Designing a minibinder for Schistosoma dynein light chain

The target is dynein light chain from Schistosoma: MSYLNAVIKDSDMDRYMQEEALTVAADGMDKHGIDKDMASHLKQYFNLKYGRTWHCIVGKQFGSDVSYEEQGFLYFFLGDRSFLLFKSG

The starting binder is: GLQLIEDSEEVEEDEESGGLDVRVTMIFRFPDGALSHVHLRDKPDGILEITVESEAEKANRAIIRRIALRLFVNLAALSYAELVALGRRLAAAQ

This is the structural model for those sequences.
Amino acid sequence: MSYLNAVIKDSDMDRYMQEEALTVAADGMDKHGIDKDMASHLKQYFNLKYGRTWHCIVGKQFGSDVSYEEQGFLYFFLGDRSFLLFKSG
Amino acid sequence: GLQLIEDSEEVEEDEESGGLDVRVTMIFRFPDGALSHVHLRDKPDGILEITVESEAEKANRAIIRRIALRLFVNLAALSYAELVALGRRLAAAQ
Repeated sequence: MSYLNAVIKDSDMDRYMQEEALTVAADGMDKHGIDKDMASHLKQYFNLKYGRTWHCIVGKQFGSDVSYEEQGFLYFFLGDRSFLLFKSG
Repeated sequence: GLQLIEDSEEVEEDEESGGLDVRVTMIFRFPDGALSHVHLRDKPDGILEITVESEAEKANRAIIRRIALRLFVNLAALSYAELVALGRRLAAAQ
């Protein structure tokens, strides 16, 4: 039985930021059953560590097109959820 | 402690794109005998994938998740030999 399934679809982050985002997202999924709470968990972590303003969308299916700052974009799947994490503002 | 007991790499050329499809498998064994299988893939289109299958108890699953994610984000940047060395080092540190 799979314990972890992840896909990095697109990013401009370095490896450290990617690992951190996936780790924090996985922790968020362990703690929360609602997509909004998972998104808030990741967004709040990045706001605190890297400064404002980060945004996060979590869902099973969505399209997106966002403008983002350098080193401020990561789109990935984790389990049965897609995560869009980006910095704008 | 935790040991990397098996590692393998499979590389195939994708005929349409000419890009490489790289699959790396590592099997880790915990002191209680439980196995965790880490499957990494660097696809021809550049998308990176990881799957972890584990027999481990809850606390040990958190350990393998951290190791697996460290390997995952380094997949495209390290040679196979470097990635295996990293896996062995991370396991030994547990």

All structures and binding effects described here are predicted by computation rather than measured in a laboratory.

1. Does the R65H/N74Q binder hold onto the target as well as the starting design, our first reference? No, its predicted hold is far weaker. Binder Arg65 forms salt bridges with target Asp27 and Asp30 and a hydrogen bond with Tyr3, and histidine loses these. Position 74 only grazes target Arg15 either way, so position 65 is the likelier cause, though this round cannot separate them.

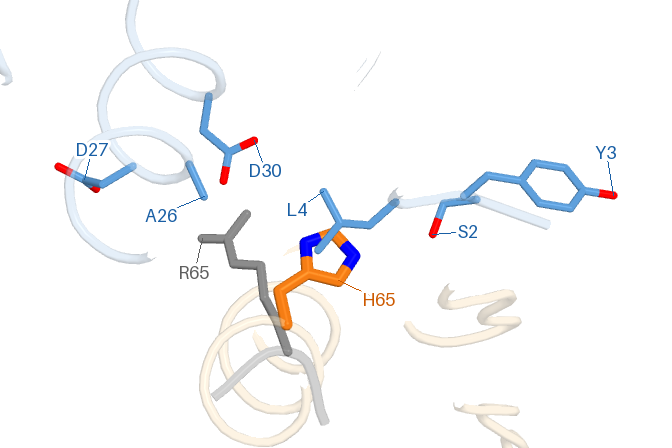
R65H, with the old side chain gray, the new one orange, and target Ser2, Tyr3, Leu4, Ala26, Asp27 and Asp30 blue. The close-ups each come from a single predicted structure, whose polar contacts are dashed; only those that persist from model to model count as bonds in the text.

2. After V52L/F72V, does the binder bind more or less avidly? Much less avidly, by prediction. Phe72, on the binder's first helix, nestles against target Ala6, Val7, Ile8 and Leu22, whereas valine hardly reaches Ile8. On the binder's fourth strand, Leu52 keeps a backbone hydrogen bond to target Leu4 but loses the one to Tyr3. Either substitution could be costly.

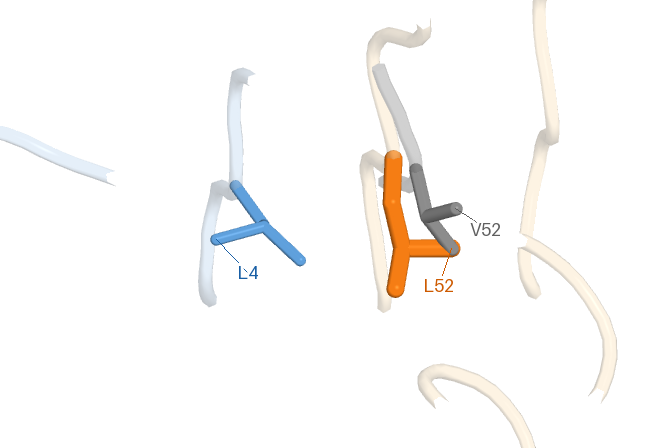
V52L beside target Leu4.

3. Would you expect R65V to loosen the binder's hold? Yes, the modelled hold loosens greatly. Valine still touches target Tyr3, but it is short and uncharged, and the salt bridges to Asp27 and Asp30 vanish along with the contacts to Leu4 and Ala26. This first-helix position appears to need both reach and positive charge.

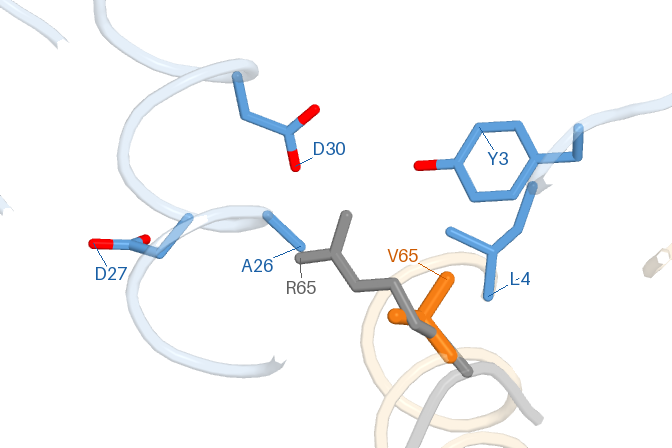
R65V with target Tyr3, Leu4, Ala26, Asp27 and Asp30.

4. Is binding enhanced by I50L/T51P? No, predicted binding is sharply diminished. The binder shifts, so that residue 50 pairs its backbone with target Leu4 instead of Ala6. The hydrogen bonds from binder Leu48 and Thr51 to target Ile8 and Asn5 disappear. Proline suits strands poorly and may upset the pairing, but its effect is not isolated.

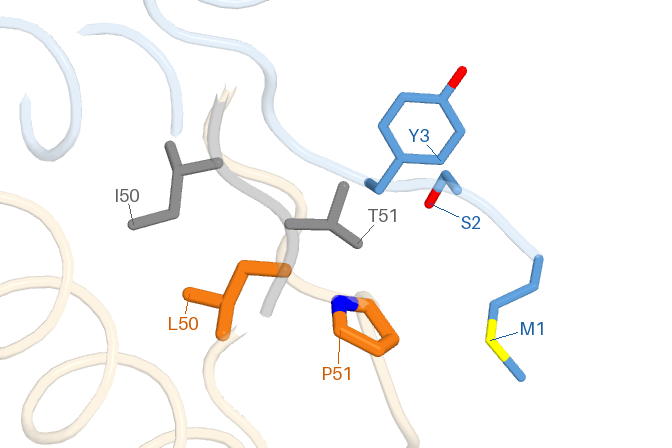
I50L/T51P near target Met1, Ser2 and Tyr3, with the old binder laid onto the new pose.

5. Does the R70A/A77S variant hold on as well as the reference? No, it is predicted to hold less well. Alanine removes the salt bridge between binder Arg70 and target Glu19. Further along the helix, Ser77 gains a hydrogen bond to target Arg15, which apparently does not compensate.

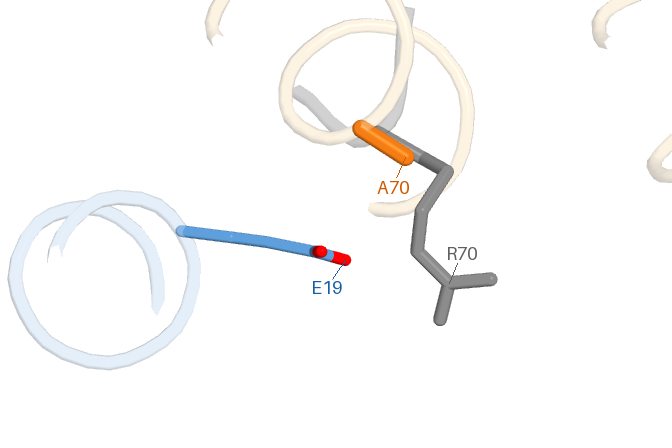
R70A beside target Glu19.

6. After A92R, is the target bound more or less avidly? Apparently neither; computed binding looks about the same. Position 92, on the binder's second helix, makes no lasting target contact as either residue. The hydrogen bond from binder Arg65 to target Tyr3 drops out at no evident cost. The substitution is not kept.

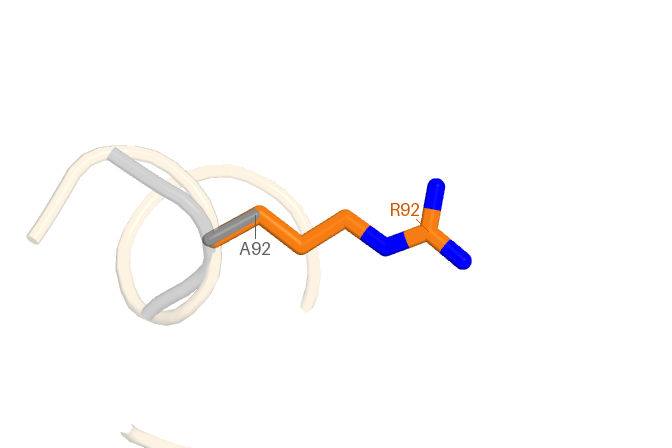
A92R, with no target residue close enough to draw.

7. Would you expect R65K to weaken the binder's grip? Yes, the predicted grip is much weaker. Lysine keeps the salt bridge to target Asp30 but loses Asp27, the Leu4 contact and the hydrogen bond to Tyr3. Charge alone seems insufficient, perhaps because arginine's broad guanidinium group can span both aspartates.

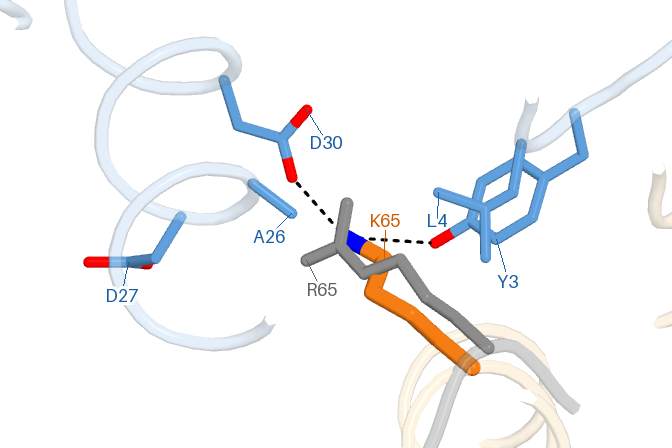
R65K with target Tyr3, Leu4, Ala26, Asp27 and Asp30.

8. Does L69K enhance binding? No, it greatly diminishes predicted binding. Leu69, on the binder's first helix, lies against target Leu4, Leu22 and Thr23, and the lysine variant cannot be placed reliably on the target. Burying a charge in this largely nonpolar patch is the probable problem.

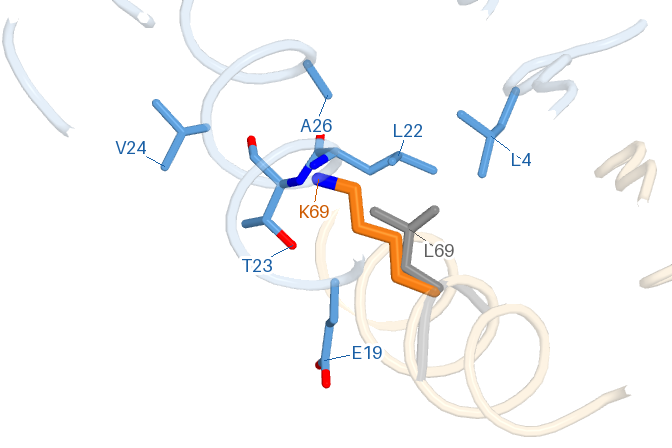
L69K laid onto the earlier pose, near target Leu4, Leu22, Thr23 and Ala26.

9. Does the R65S/A77E variant still hold on as well as before? No, its modelled hold is far poorer. Ser65 only brushes target Tyr3 and Leu4 and bridges neither aspartate. Glu77 forms no salt bridge with target Arg15 and touches it less than alanine does. The earlier rounds suggest that losing binder Arg65 could suffice to explain this.

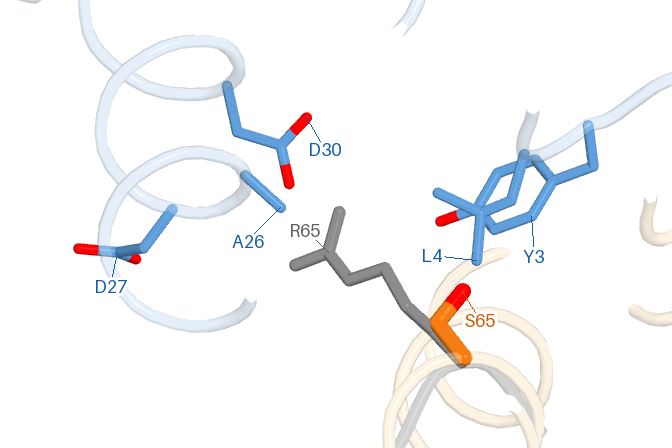
R65S with target Tyr3, Leu4, Ala26, Asp27 and Asp30.

10. After R65K/R70K, does the binder bind more or less avidly? Less avidly, the prediction says. Lys70 preserves the salt bridge to target Glu19, while Lys65 again reaches target Asp30 but not Asp27. The contacts do not explain why the setback is milder than with R65K alone.

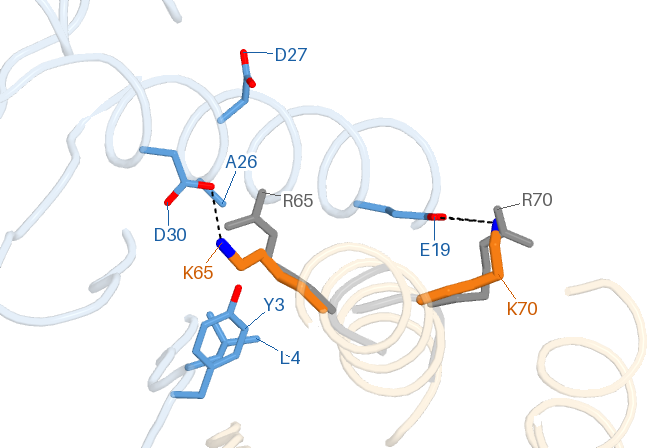
R65K/R70K with target Tyr3, Glu19, Asp27 and Asp30.

11. Would you expect T51I/V52D to loosen the hold? Yes, the computed hold loosens drastically, and no dependable binding arrangement emerges. Isoleucine cannot reproduce the side-chain hydrogen bond from binder Thr51 to target Asn5, and aspartate puts a charge where binder Val52 meets target Leu4. Both may contribute.

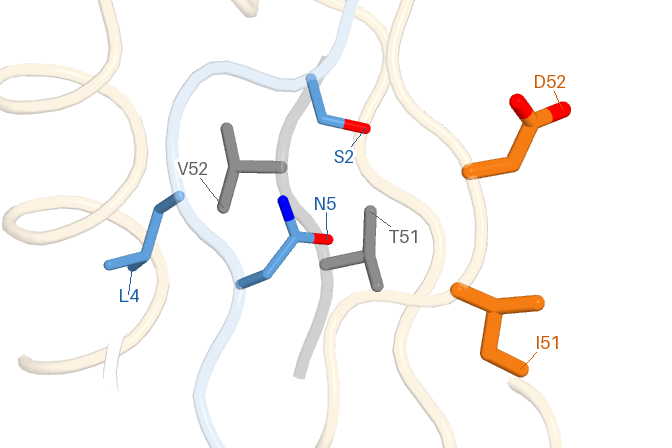
T51I/V52D laid onto the earlier pose, near target Ser2, Leu4 and Asn5.

12. Is binding enhanced by N74F? No, predicted binding is diminished. Binder Asn74 scarcely meets target Arg15, whereas phenylalanine rests against Arg15 and Tyr16, and binder Val73 gains a backbone hydrogen bond to that arginine. These added contacts leave the decline unexplained.

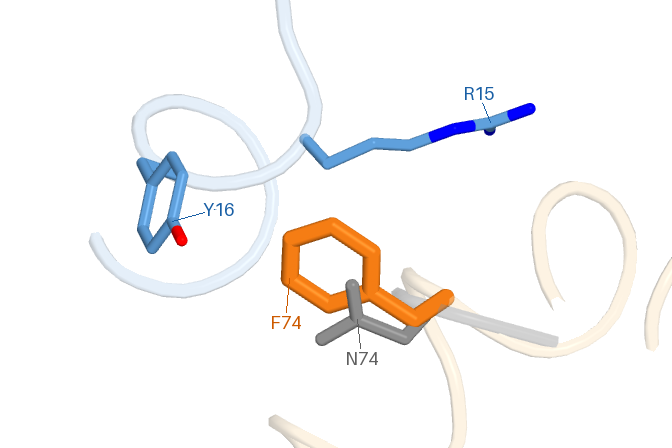
N74F beside target Arg15 and Tyr16.

13. Does the V73T variant hold onto the target as well as the reference? No, it is expected to hold less well. Threonine resembles valine in shape and touches the same target residues, Arg15, Gln18 and Glu19. Its hydroxyl may be costly to bury, or it may suit the binder's helix less well.

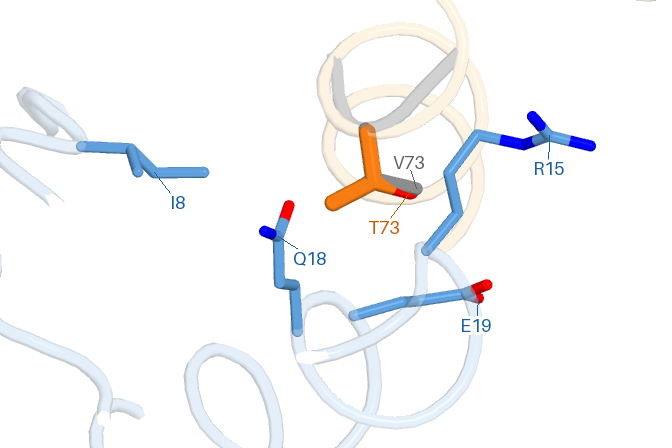
V73T with target Ile8, Arg15, Gln18 and Glu19.

14. After N74E, is binding more or less avid? Less avid, as modelled. Glu74 gains a salt bridge to target Arg15, but binder Arg70 loses its bridge to target Glu19, and binder Ala77 loses contact with target Arg15. The new charge pair seems to cost more nearby than it brings.

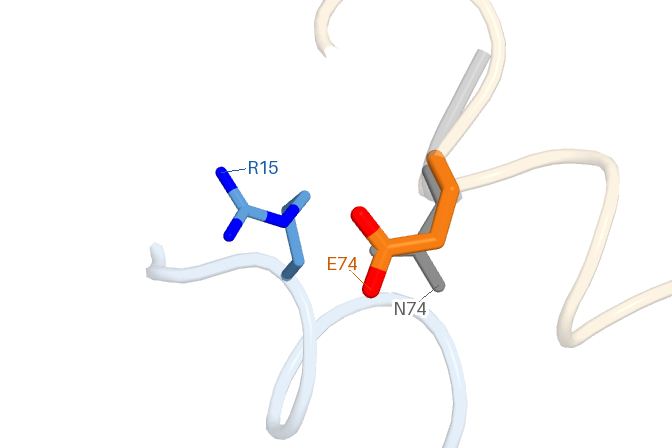
N74E beside target Arg15.

15. Would you expect F72W to slacken the binder's hold? Yes, the predicted loss is large. Tryptophan touches target Ile8 and Gln18 but gives up Ala6, Val7 and Leu22, and binder Leu69 parts from target Leu4. Since the smaller valine also loses contacts here, the site appears closely fitted to phenylalanine.

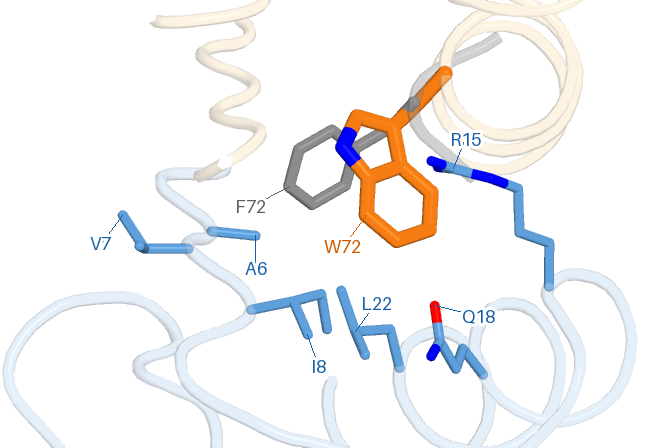
F72W with target Ala6, Val7, Ile8, Gln18 and Leu22.

16. Is binding enhanced by L69F? Yes, predicted binding is enhanced, and this variant becomes the reference. Phenylalanine retains leucine's contacts with target Leu4, Leu22 and Thr23 and extends to Ala26 and Leu78. Filling this nonpolar patch more fully probably outweighs the lost hydrogen bond between binder Arg65 and target Tyr3.

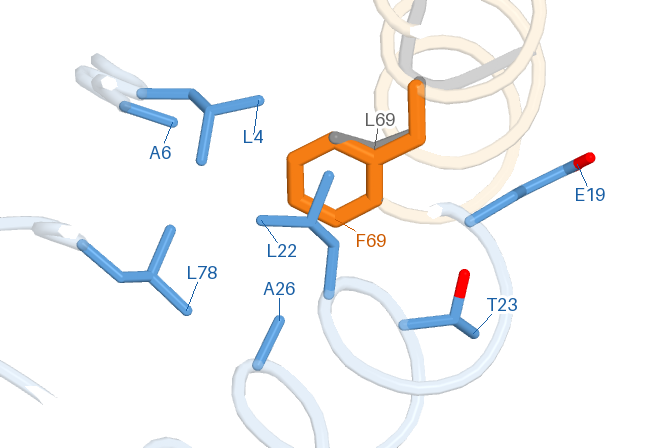
L69F with target Leu4, Leu22, Thr23, Ala26 and Leu78.

17. With I50L/A62K added, does the binder hold on as well as the new reference? Yes, and even better by prediction, so both join L69F in the reference. Leu50 keeps isoleucine's contact and backbone hydrogen bond with target Ala6. Lys62 forms a salt bridge with target Asp30, where alanine has no lasting contact, and binder Val52 and Arg61 gain interactions with target Tyr3. The bridge plausibly helps, but neither substitution is tested alone.

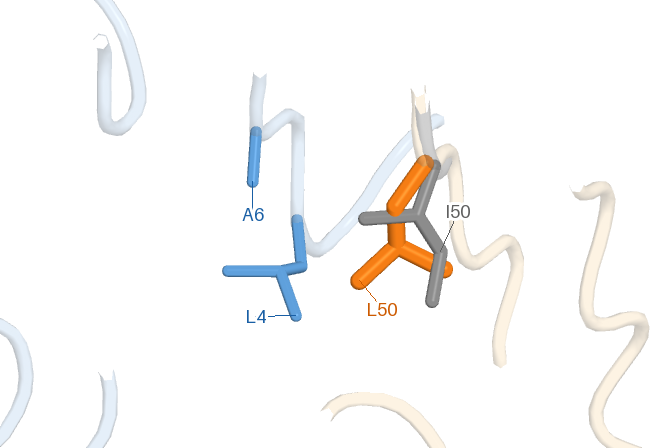
I50L beside target Leu4 and Ala6.

18. After L48I/F72Y, does the binder bind more or less avidly? Far less avidly, according to the prediction. Neither new residue stays in contact with the target, so position 48 loses its backbone bond to target Ile8 and position 72 its nonpolar seat. Tyrosine's hydroxyl may fit that seat poorly, though the strand substitution could also be responsible.

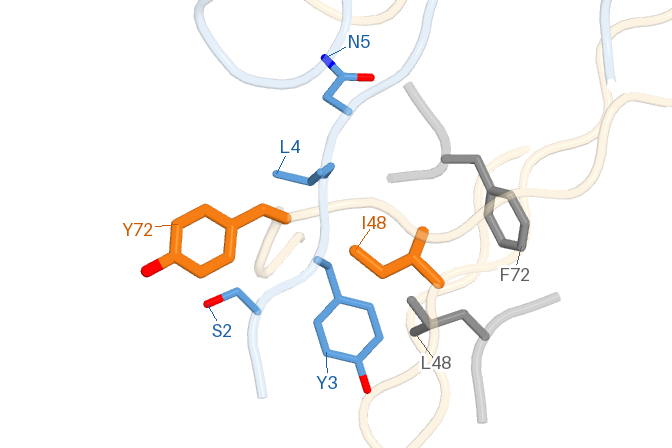
L48I/F72Y with target Ser2, Tyr3, Leu4 and Asn5, the old binder laid onto the new pose.

19. Would you expect F69G to loosen the binder's hold? Yes, the modelled hold loosens severely, and the binder's placement becomes uncertain. Glycine removes the ring that covers target Leu4, Leu22, Thr23, Ala26 and Leu78, and its flexibility may also unsettle the binder's helix.

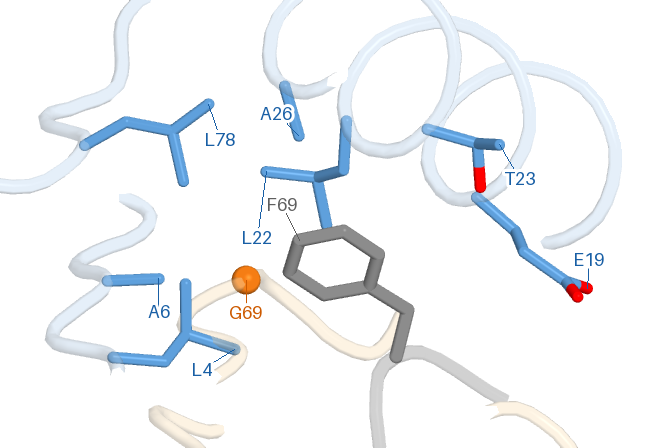
F69G laid onto the earlier pose, near target Leu4, Leu22, Thr23, Ala26 and Leu78.

The best design, from round 17, carries I50L/A62K/L69F. Its interface is modelled with confidence, and it is predicted to bind far better than the start: GLQLIEDSEEVEEDEESGGLDVRVTMIFRFPDGALSHVHLRDKPDGILELTVESEAEKANRKIIRRIAFRLFVNLAALSYAELVALGRRLAAAQ

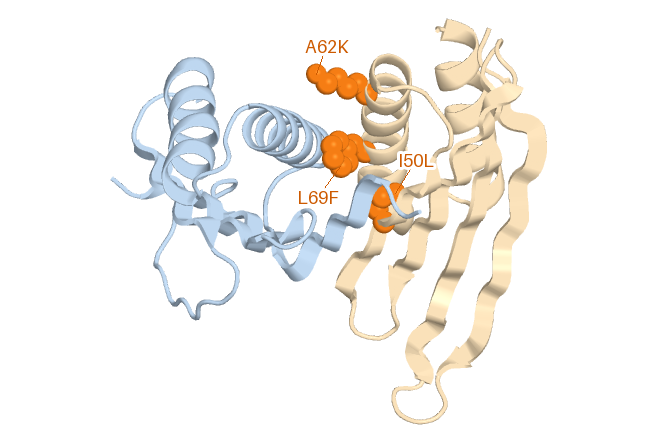
The final complex, with the target pale blue, the binder pale orange and the side chains that differ from the start as orange spheres.

What does this target want from a binder? The predictions favor a strand and a helix working together. On the strand, binder Leu48, Leu50 and Val52 pair their backbones with target Ile8, Ala6, Leu4 and Tyr3, while binder Thr51 hydrogen-bonds to target Asn5. On the helix, phenylalanine is preferred at 69 and 72, covering the nonpolar surface around target Leu22, with valine beside them at 73. Positive charges flank this core: binder Arg65 pairs with target Asp27 and Asp30, binder Lys62 with target Asp30, and binder Arg70 with target Glu19.

The predictions disfavor replacing binder Arg65, even with lysine, and putting a charge or glycine at 69. Variants with another side chain at 72, threonine at 73, proline at 51 or aspartate at 52 also fare worse, though several carry a second substitution. At 74, asparagine is preferred to phenylalanine or glutamate, so an added contact does not by itself improve predicted binding.